# Fitting a nanobody to a polar face of a rhodanese-like protein

A surface rich in charges, amides and exposed backbone is already well served by water, so a binder must replace the hydrogen bonds it displaces. This site on a rhodanese-like domain-containing protein from Fodinibius posed that problem to a nanobody. All structures and binding outcomes here were computed, and none has experimental backing.

Target sequence: MQRISATHLHDRMTSENRPVLINALSEEAFEAKRIPGSINITEHNLECATNVIPDKDQDIVVYCANADCDASPKLAEKLTEMGYNNVWDFEEGLAGWRSEGYRLTGTDVS

Starting nanobody: QVQLVESGGGLVQAEGSLRLSCLVSGDISSEYYMGWYRQAPGKQREFVARISSYGSTRYADSVRGRFTISKDNSKKTLYLQMGSLQPEDTAVYYCRLAGYKVYWGQGTQVTVSS

Computed backbone of the complex, before any changes:
Amino acid sequence: MQRISATHLHDRMTSENRPVLINALSEEAFEAKRIPGSINITEHNLECATNVIPDKDQDIVVYCANADCDASPKLAEKLTEMGYNNVWDFEEGLAGWRSEGYRLTGTDVS
Amino acid sequence: QVQLVESGGGLVQAEGSLRLSCLVSGDISSEYYMGWYRQAPGKQREFVARISSYGSTRYADSVRGRFTISKDNSKKTLYLQMGSLQPEDTAVYYCRLAGYKVYWGQGTQVTVSS
């Protein structure tokens, strides 16, 4: 599984070649705290991915809470099996994003 | 600055072979996807194959078993070995690098005659 660091993800999110950024956590966790520009897709509603991301060549980055969370690598693998050609795992997740000082958004973020 | 330069295209008879090269100049991130895409006249650009920085490959169904993607890290070069070529493979072939940014090459023409 191809990995992406927090600094590379931040650069990509602020560029013209922005990937689709997927938060693999529960809907409740997503609403509370997320990387700006994320959408929420989990293994429970994975079939929705084809409607939301119809282009199989779209770059996709998946993340969850931290490096110990396996929701993101599992979801990234499933998306690859569905035919998405350029899937990345941001394994450091919210923890890595916060440790670099990058902004989060959500109901629990001040 | 990253530049991608394709080469190796040309005219070949059906069932023939070609090897495309994509030379990368500039600084490449340690994590990336590199790939080949192609565009026939009047059609949309379509995926052919890609390889990750770790060597994981994927192929379009139409080329699986006939084409092989590979890379040489020391030469900063991506390859596409094309075998059992058919007239339907006629297209401009483009190299793509997705790393810090997304880059495309200028393309190289492949023409397969019957």

Residues are numbered sequentially along each chain, not by an antibody scheme. In each round, a script made replacements in the parent sequence, meaning the best design so far.

## CDR1, CDR2 and the surrounding contacts

Round 1 combined Tyr32→Phe/Arg50→Tyr. The binder's Tyr32 had grazed target Gln2 and Trp88, while Arg50 had hydrogen-bonded to the backbone of target Asn85. Once both were replaced, the predicted interaction was severely undermined, and the parent stayed. No reliable pose emerged. Losing arginine's long-reaching donor may have mattered, but the pair could not be separated.

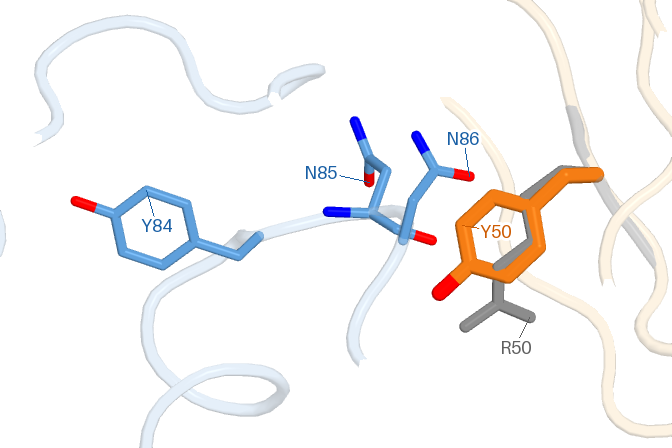
Arg50→Tyr overlaid on the parent's pose near target Tyr84, Asn85 and Asn86, with the old side chain gray, the new one orange and target residues blue. Throughout, dashed lines are the polar contacts of just the one model drawn; a bond that most other predictions lack is treated as absent in the text.

Round 2 tried Glu31→Met. The glutamate had hydrogen-bonded to target Gln2 and the Arg3 backbone, also packing and forming a salt bridge with Arg3. For this binder, the replacement greatly hindered predicted binding and was dropped. The complex could not be modelled confidently, plausibly because methionine offers length without a carboxylate's polar bonds.

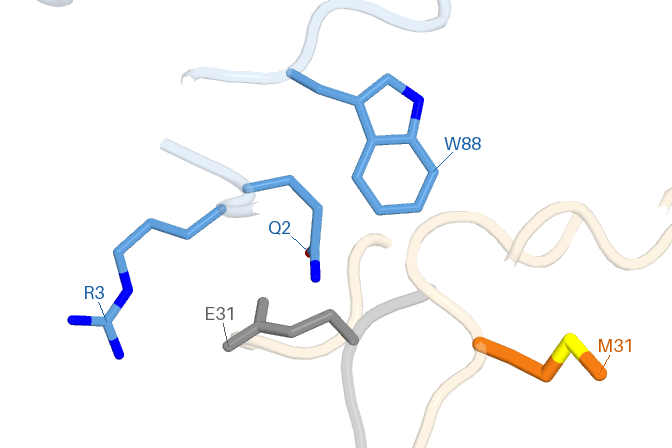
Glu31→Met overlaid on the parent's pose near target Gln2, Arg3 and Trp88.

Round 3 made Arg58→Gln, where arginine had hydrogen-bonded to target Asn85 and the Thr80 backbone while resting against Gly83. The resulting complex was predicted to be far looser, and the variant was discarded. Its placement was uncertain. Glutamine, shorter and neutral, probably could not span the same partners.

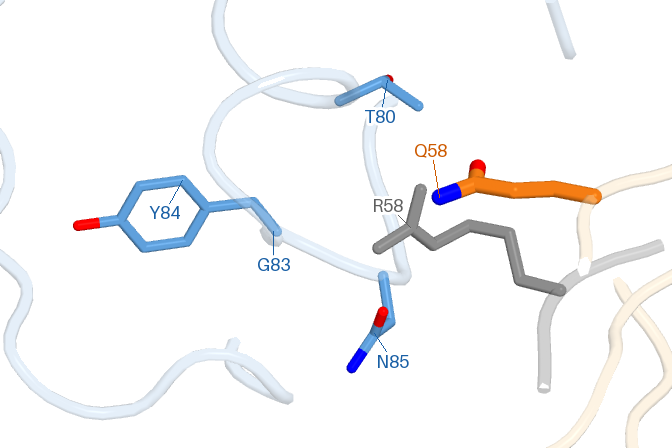
Arg58→Gln near target Thr80, Gly83, Tyr84 and Asn85.

Round 4 tested Glu31→Phe at the carboxylate that engaged target Gln2 and Arg3. The model suggested much lower affinity, so glutamate remained. Again there was no trustworthy pose, suggesting that an aromatic ring could no more replace those polar bonds than methionine could.

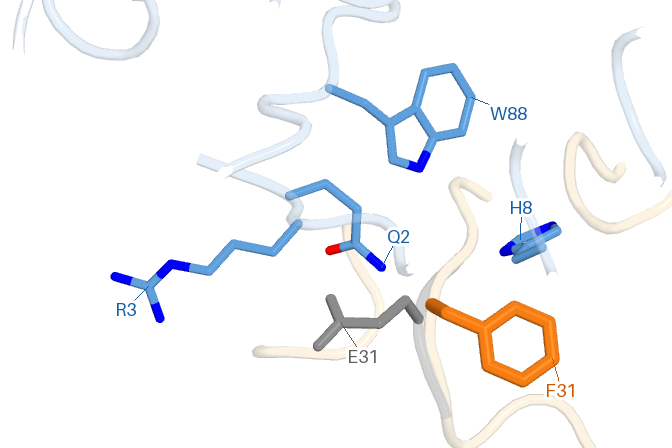
Glu31→Phe near target Gln2, Arg3, His8 and Trp88.

Round 5 introduced Tyr33→Arg. The tyrosine had lain against target Gln2, Asn86, Val87 and Trp88, hydrogen-bonding to the Val87 backbone. The prediction marked this as strongly affinity-reducing, and it was rejected. No dependable arrangement was found. A flexible, charged side chain may have been costly to bury here.

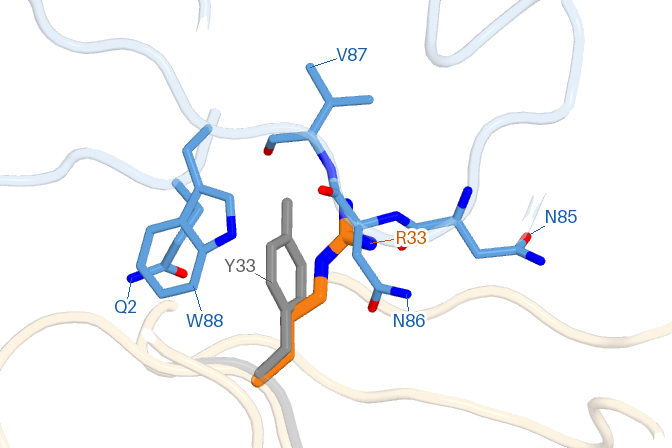
Tyr33→Arg overlaid on the parent's pose near target Gln2, Asn86, Val87 and Trp88.

Round 6 paired Arg50→Lys/Tyr100→His. Arg50 had bonded to the target's Asn85 backbone, and Tyr100, in CDR3, had packed against and hydrogen-bonded to target His8. The computed verdict was much weaker binding, so neither was kept. The pose was unresolved. Both replacements shortened a side chain's reach, and either could have been responsible.

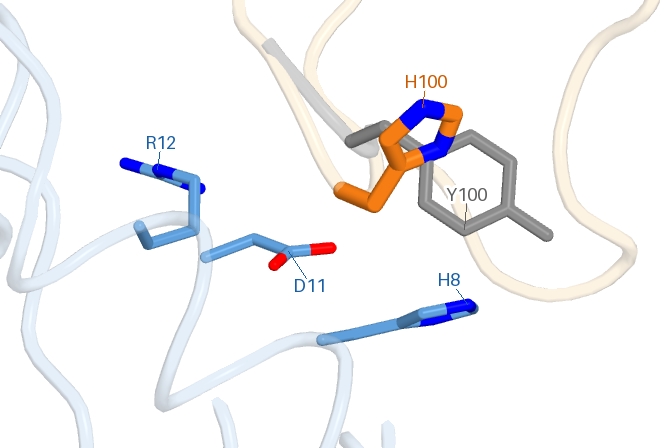
Tyr100→His near target His8, Asp11 and Arg12.

Round 7 tried Tyr54→Trp, where tyrosine had leaned on target Gln2 and hydrogen-bonded to Arg3. With tryptophan in place, the modelled interaction was badly undermined, and the parent was retained. No confident complex resulted. The larger ring, lacking the hydroxyl, perhaps suited neither the space nor the arginine.

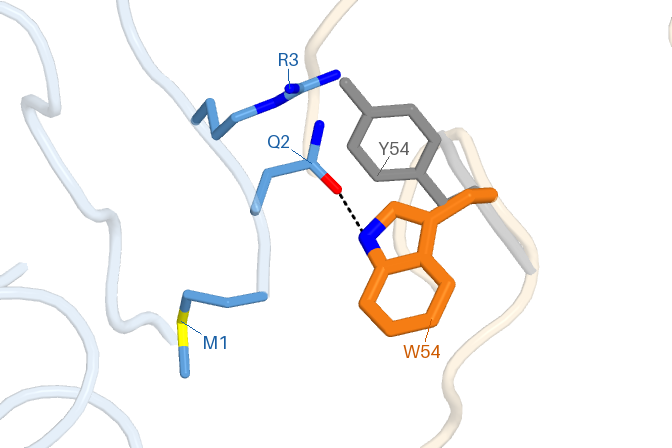
Tyr54→Trp near target Met1, Gln2 and Arg3.

## CDR3 and the neighbouring Trp88 patch

Round 8 made Ala98→Ser at a residue that had only brushed target Asp59 and Trp88. This greatly helped predicted binding, and the variant became the parent. Ser98 hydrogen-bonded to target Arg12 and Asp59. A hydroxyl can both donate and accept, which likely let it serve oppositely charged neighbours with little added bulk. Elsewhere, binder Tyr37 gained a hydrogen bond to target Asp57, and Glu31 traded packing on Arg3 for a bond to the Ser5 backbone.

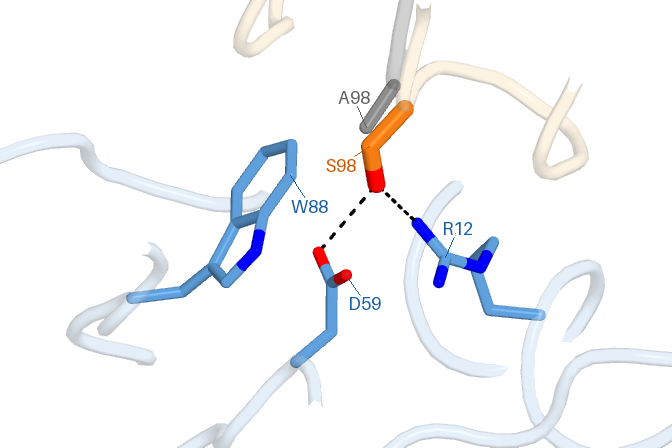
Ala98→Ser near target Arg12, Asp59 and Trp88.

Round 9 tested Val102→Asp, where valine had packed against target Asn17. The complex was expected to be far looser, and valine stayed. Aspartate scarcely reached Asn17. Although the CDR3 backbone gained bonds to that residue, binder Arg96 lost its salt bridge to target Asp59, and Ser98 its bond to Arg12. The new charge may have pulled the loop out of register.

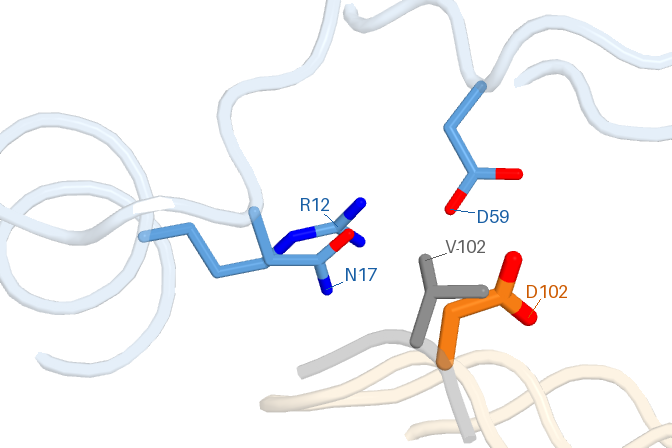
Val102→Asp near target Arg12, Asn17 and Asp59.

Round 10 combined Tyr33→Ile/Gly99→Ser. Tyr33 had covered the target's Trp88 patch and bonded to the Val87 backbone, while Gly99 had made backbone hydrogen bonds to target His8 and Arg12. The model suggested higher affinity, and both replacements entered the parent. Ile33 packed on Gln2, Asn86 and Trp88 without the Val87 bond, Ser99 kept the backbone bonds, and binder Arg96 gained a hydrogen bond to Asn86. Compact hydrophobic packing or a stiffer loop could have helped, but neither replacement could claim the credit alone.

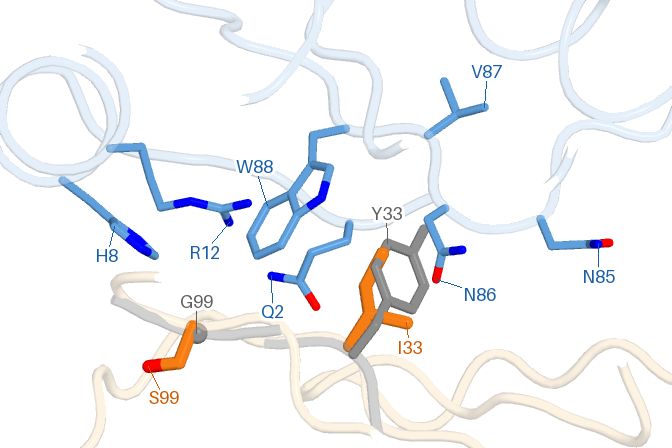
Tyr33→Ile/Gly99→Ser near target Gln2, His8, Arg12, Asn86, Val87 and Trp88.

Round 11 made Arg96→Lys/Val102→Thr. Arg96 had formed a salt bridge with target Asp59 and hydrogen bonds to Asn86 and the Asp57 backbone; Val102 had rested on Asn17. The pair was predicted to be affinity-reducing and was set aside. Thr102 hydrogen-bonded to Asn17, but Lys96 only skimmed Asp57 and Asn86, and Ser98 lost Arg12. Lysine probably could not reproduce arginine's spread of donors, though threonine may have contributed.

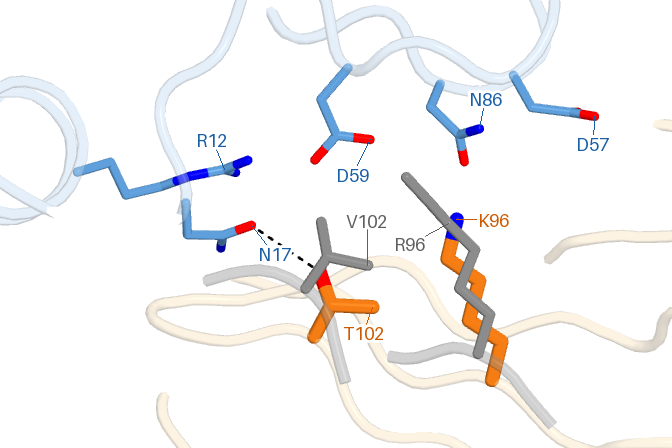
Arg96→Lys/Val102→Thr near target Arg12, Asn17, Asp57, Asp59 and Asn86.

Round 12 tried Lys101→Arg, where lysine had made glancing contact with target Arg12, Ser15 and Glu16. Predicted binding was about unchanged, so the parent stood. Arg101 formed a salt bridge with Asp11 and packed on Ser15. An exposed ion pair may barely repay the cost of shedding water.

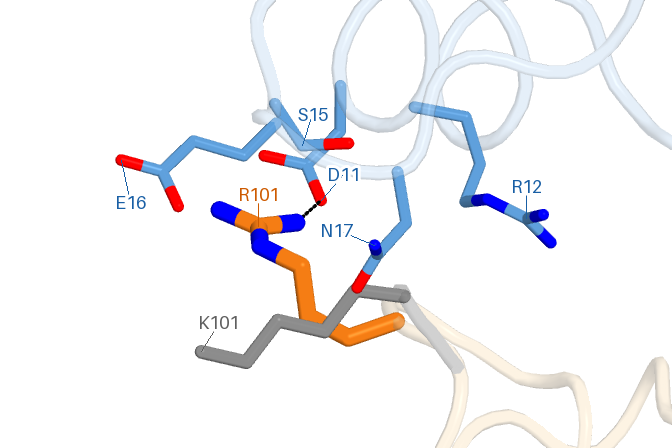
Lys101→Arg near target Asp11, Arg12, Ser15, Glu16 and Asn17.

Round 13 tested Ile33→Leu at the side chain packed against target Gln2, Asn86 and Trp88. The modelled interaction was essentially preserved, and isoleucine stayed. Leucine touched the same residues, suggesting that nonpolar bulk mattered more than its branching.

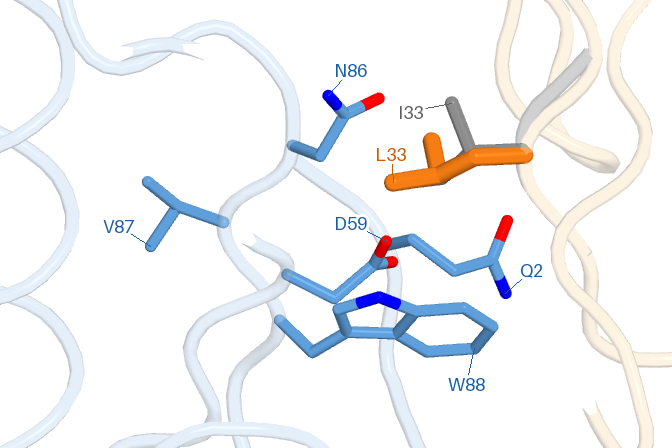
Ile33→Leu near target Gln2, Asn86 and Trp88.

Round 14 introduced Tyr100→Arg. Tyrosine had packed on target His8 and bonded through its backbone to Ser15. For this binder, the replacement was roughly neutral in the prediction and was not adopted. Arg100 still lay against His8 and added a salt bridge to Asp11, but lacked the Ser15 bond. These gains and losses may have balanced.

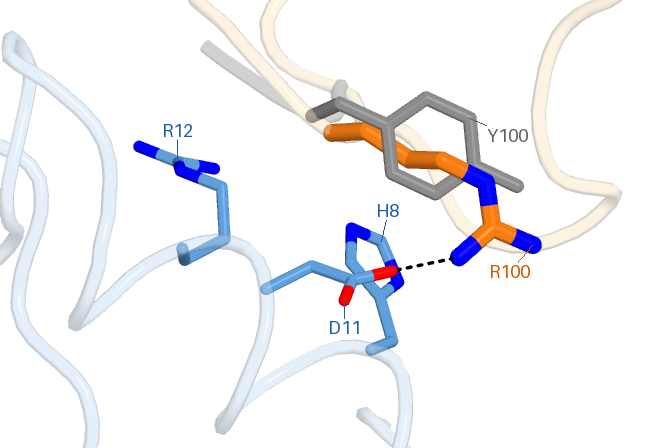
Tyr100→Arg near target His8, Asp11 and Arg12.

## Around the target's N terminus

Round 15 paired Glu31→Lys/Ser99→Gly. Binder Glu31 now packed on target Ile4 and Ser5 and hydrogen-bonded to Ser5 and His8, while Ser99 held His8 and Arg12 through its backbone. The complex was predicted to be far looser, and the pair was rejected. Gly99 retained those backbone bonds, whereas Lys31 made only faint contacts and binder Ser29 lost its bond to His8. Charge reversal was the likelier cause, consistent with the other replacements of Glu31, although it was not tested alone.

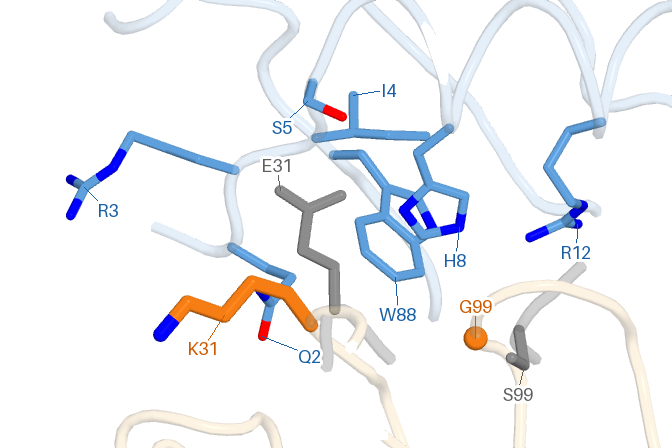
Glu31→Lys/Ser99→Gly near target Gln2, Arg3, Ile4, Ser5, His8 and Arg12.

Round 16 made Ser52→Asp, where serine had packed against target Gln2. The model suggested higher affinity, and this variant became the parent. Asp52 still packed on Gln2, while binder Tyr54 shifted some packing from Arg3 to Met1. These contacts did not clearly explain the gain.

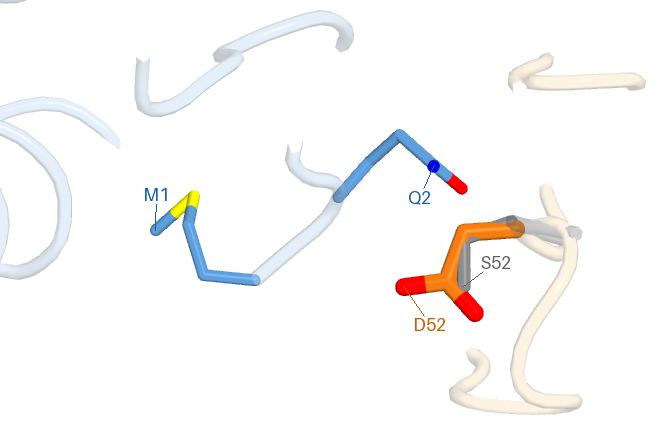
Ser52→Asp near target Met1 and Gln2.

## The whole interface

The best design carried Tyr33→Ile/Ser52→Asp/Ala98→Ser/Gly99→Ser. It had a confidently modelled interface and was predicted to bind far better than the starting nanobody.

Final nanobody: QVQLVESGGGLVQAEGSLRLSCLVSGDISSEYIMGWYRQAPGKQREFVARIDSYGSTRYADSVRGRFTISKDNSKKTLYLQMGSLQPEDTAVYYCRLSSYKVYWGQGTQVTVSS

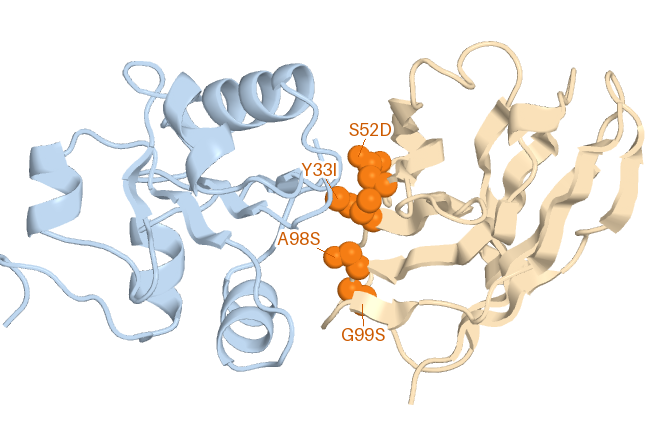
The final complex, with the target pale blue, the binder pale orange and side chains that differ from the start as orange spheres.

The predictions favored polar groups placed to reach several partners. In the binder's CDR3, that meant a small hydroxyl at 98 between target Arg12 and Asp59, with arginine at 96 engaging Asp57, Asp59 and Asn86. Along the target's N-terminal stretch, they favored glutamate at binder position 31, aspartate at 52 and tyrosine at 54. The Asn85 region suited arginine at 58 and probably at 50, which was only changed in pairs.

Nonpolar packing suited position 33, with isoleucine or leucine against target Trp88, and valine at 102 beside Asn17. Extra salt bridges to Asp11 from 100 or 101 brought no clear predicted benefit. The predictions argued against removing the carboxylate at 31, shortening the interface arginines, enlarging 54, or placing positive charge at 33 or negative charge at 102.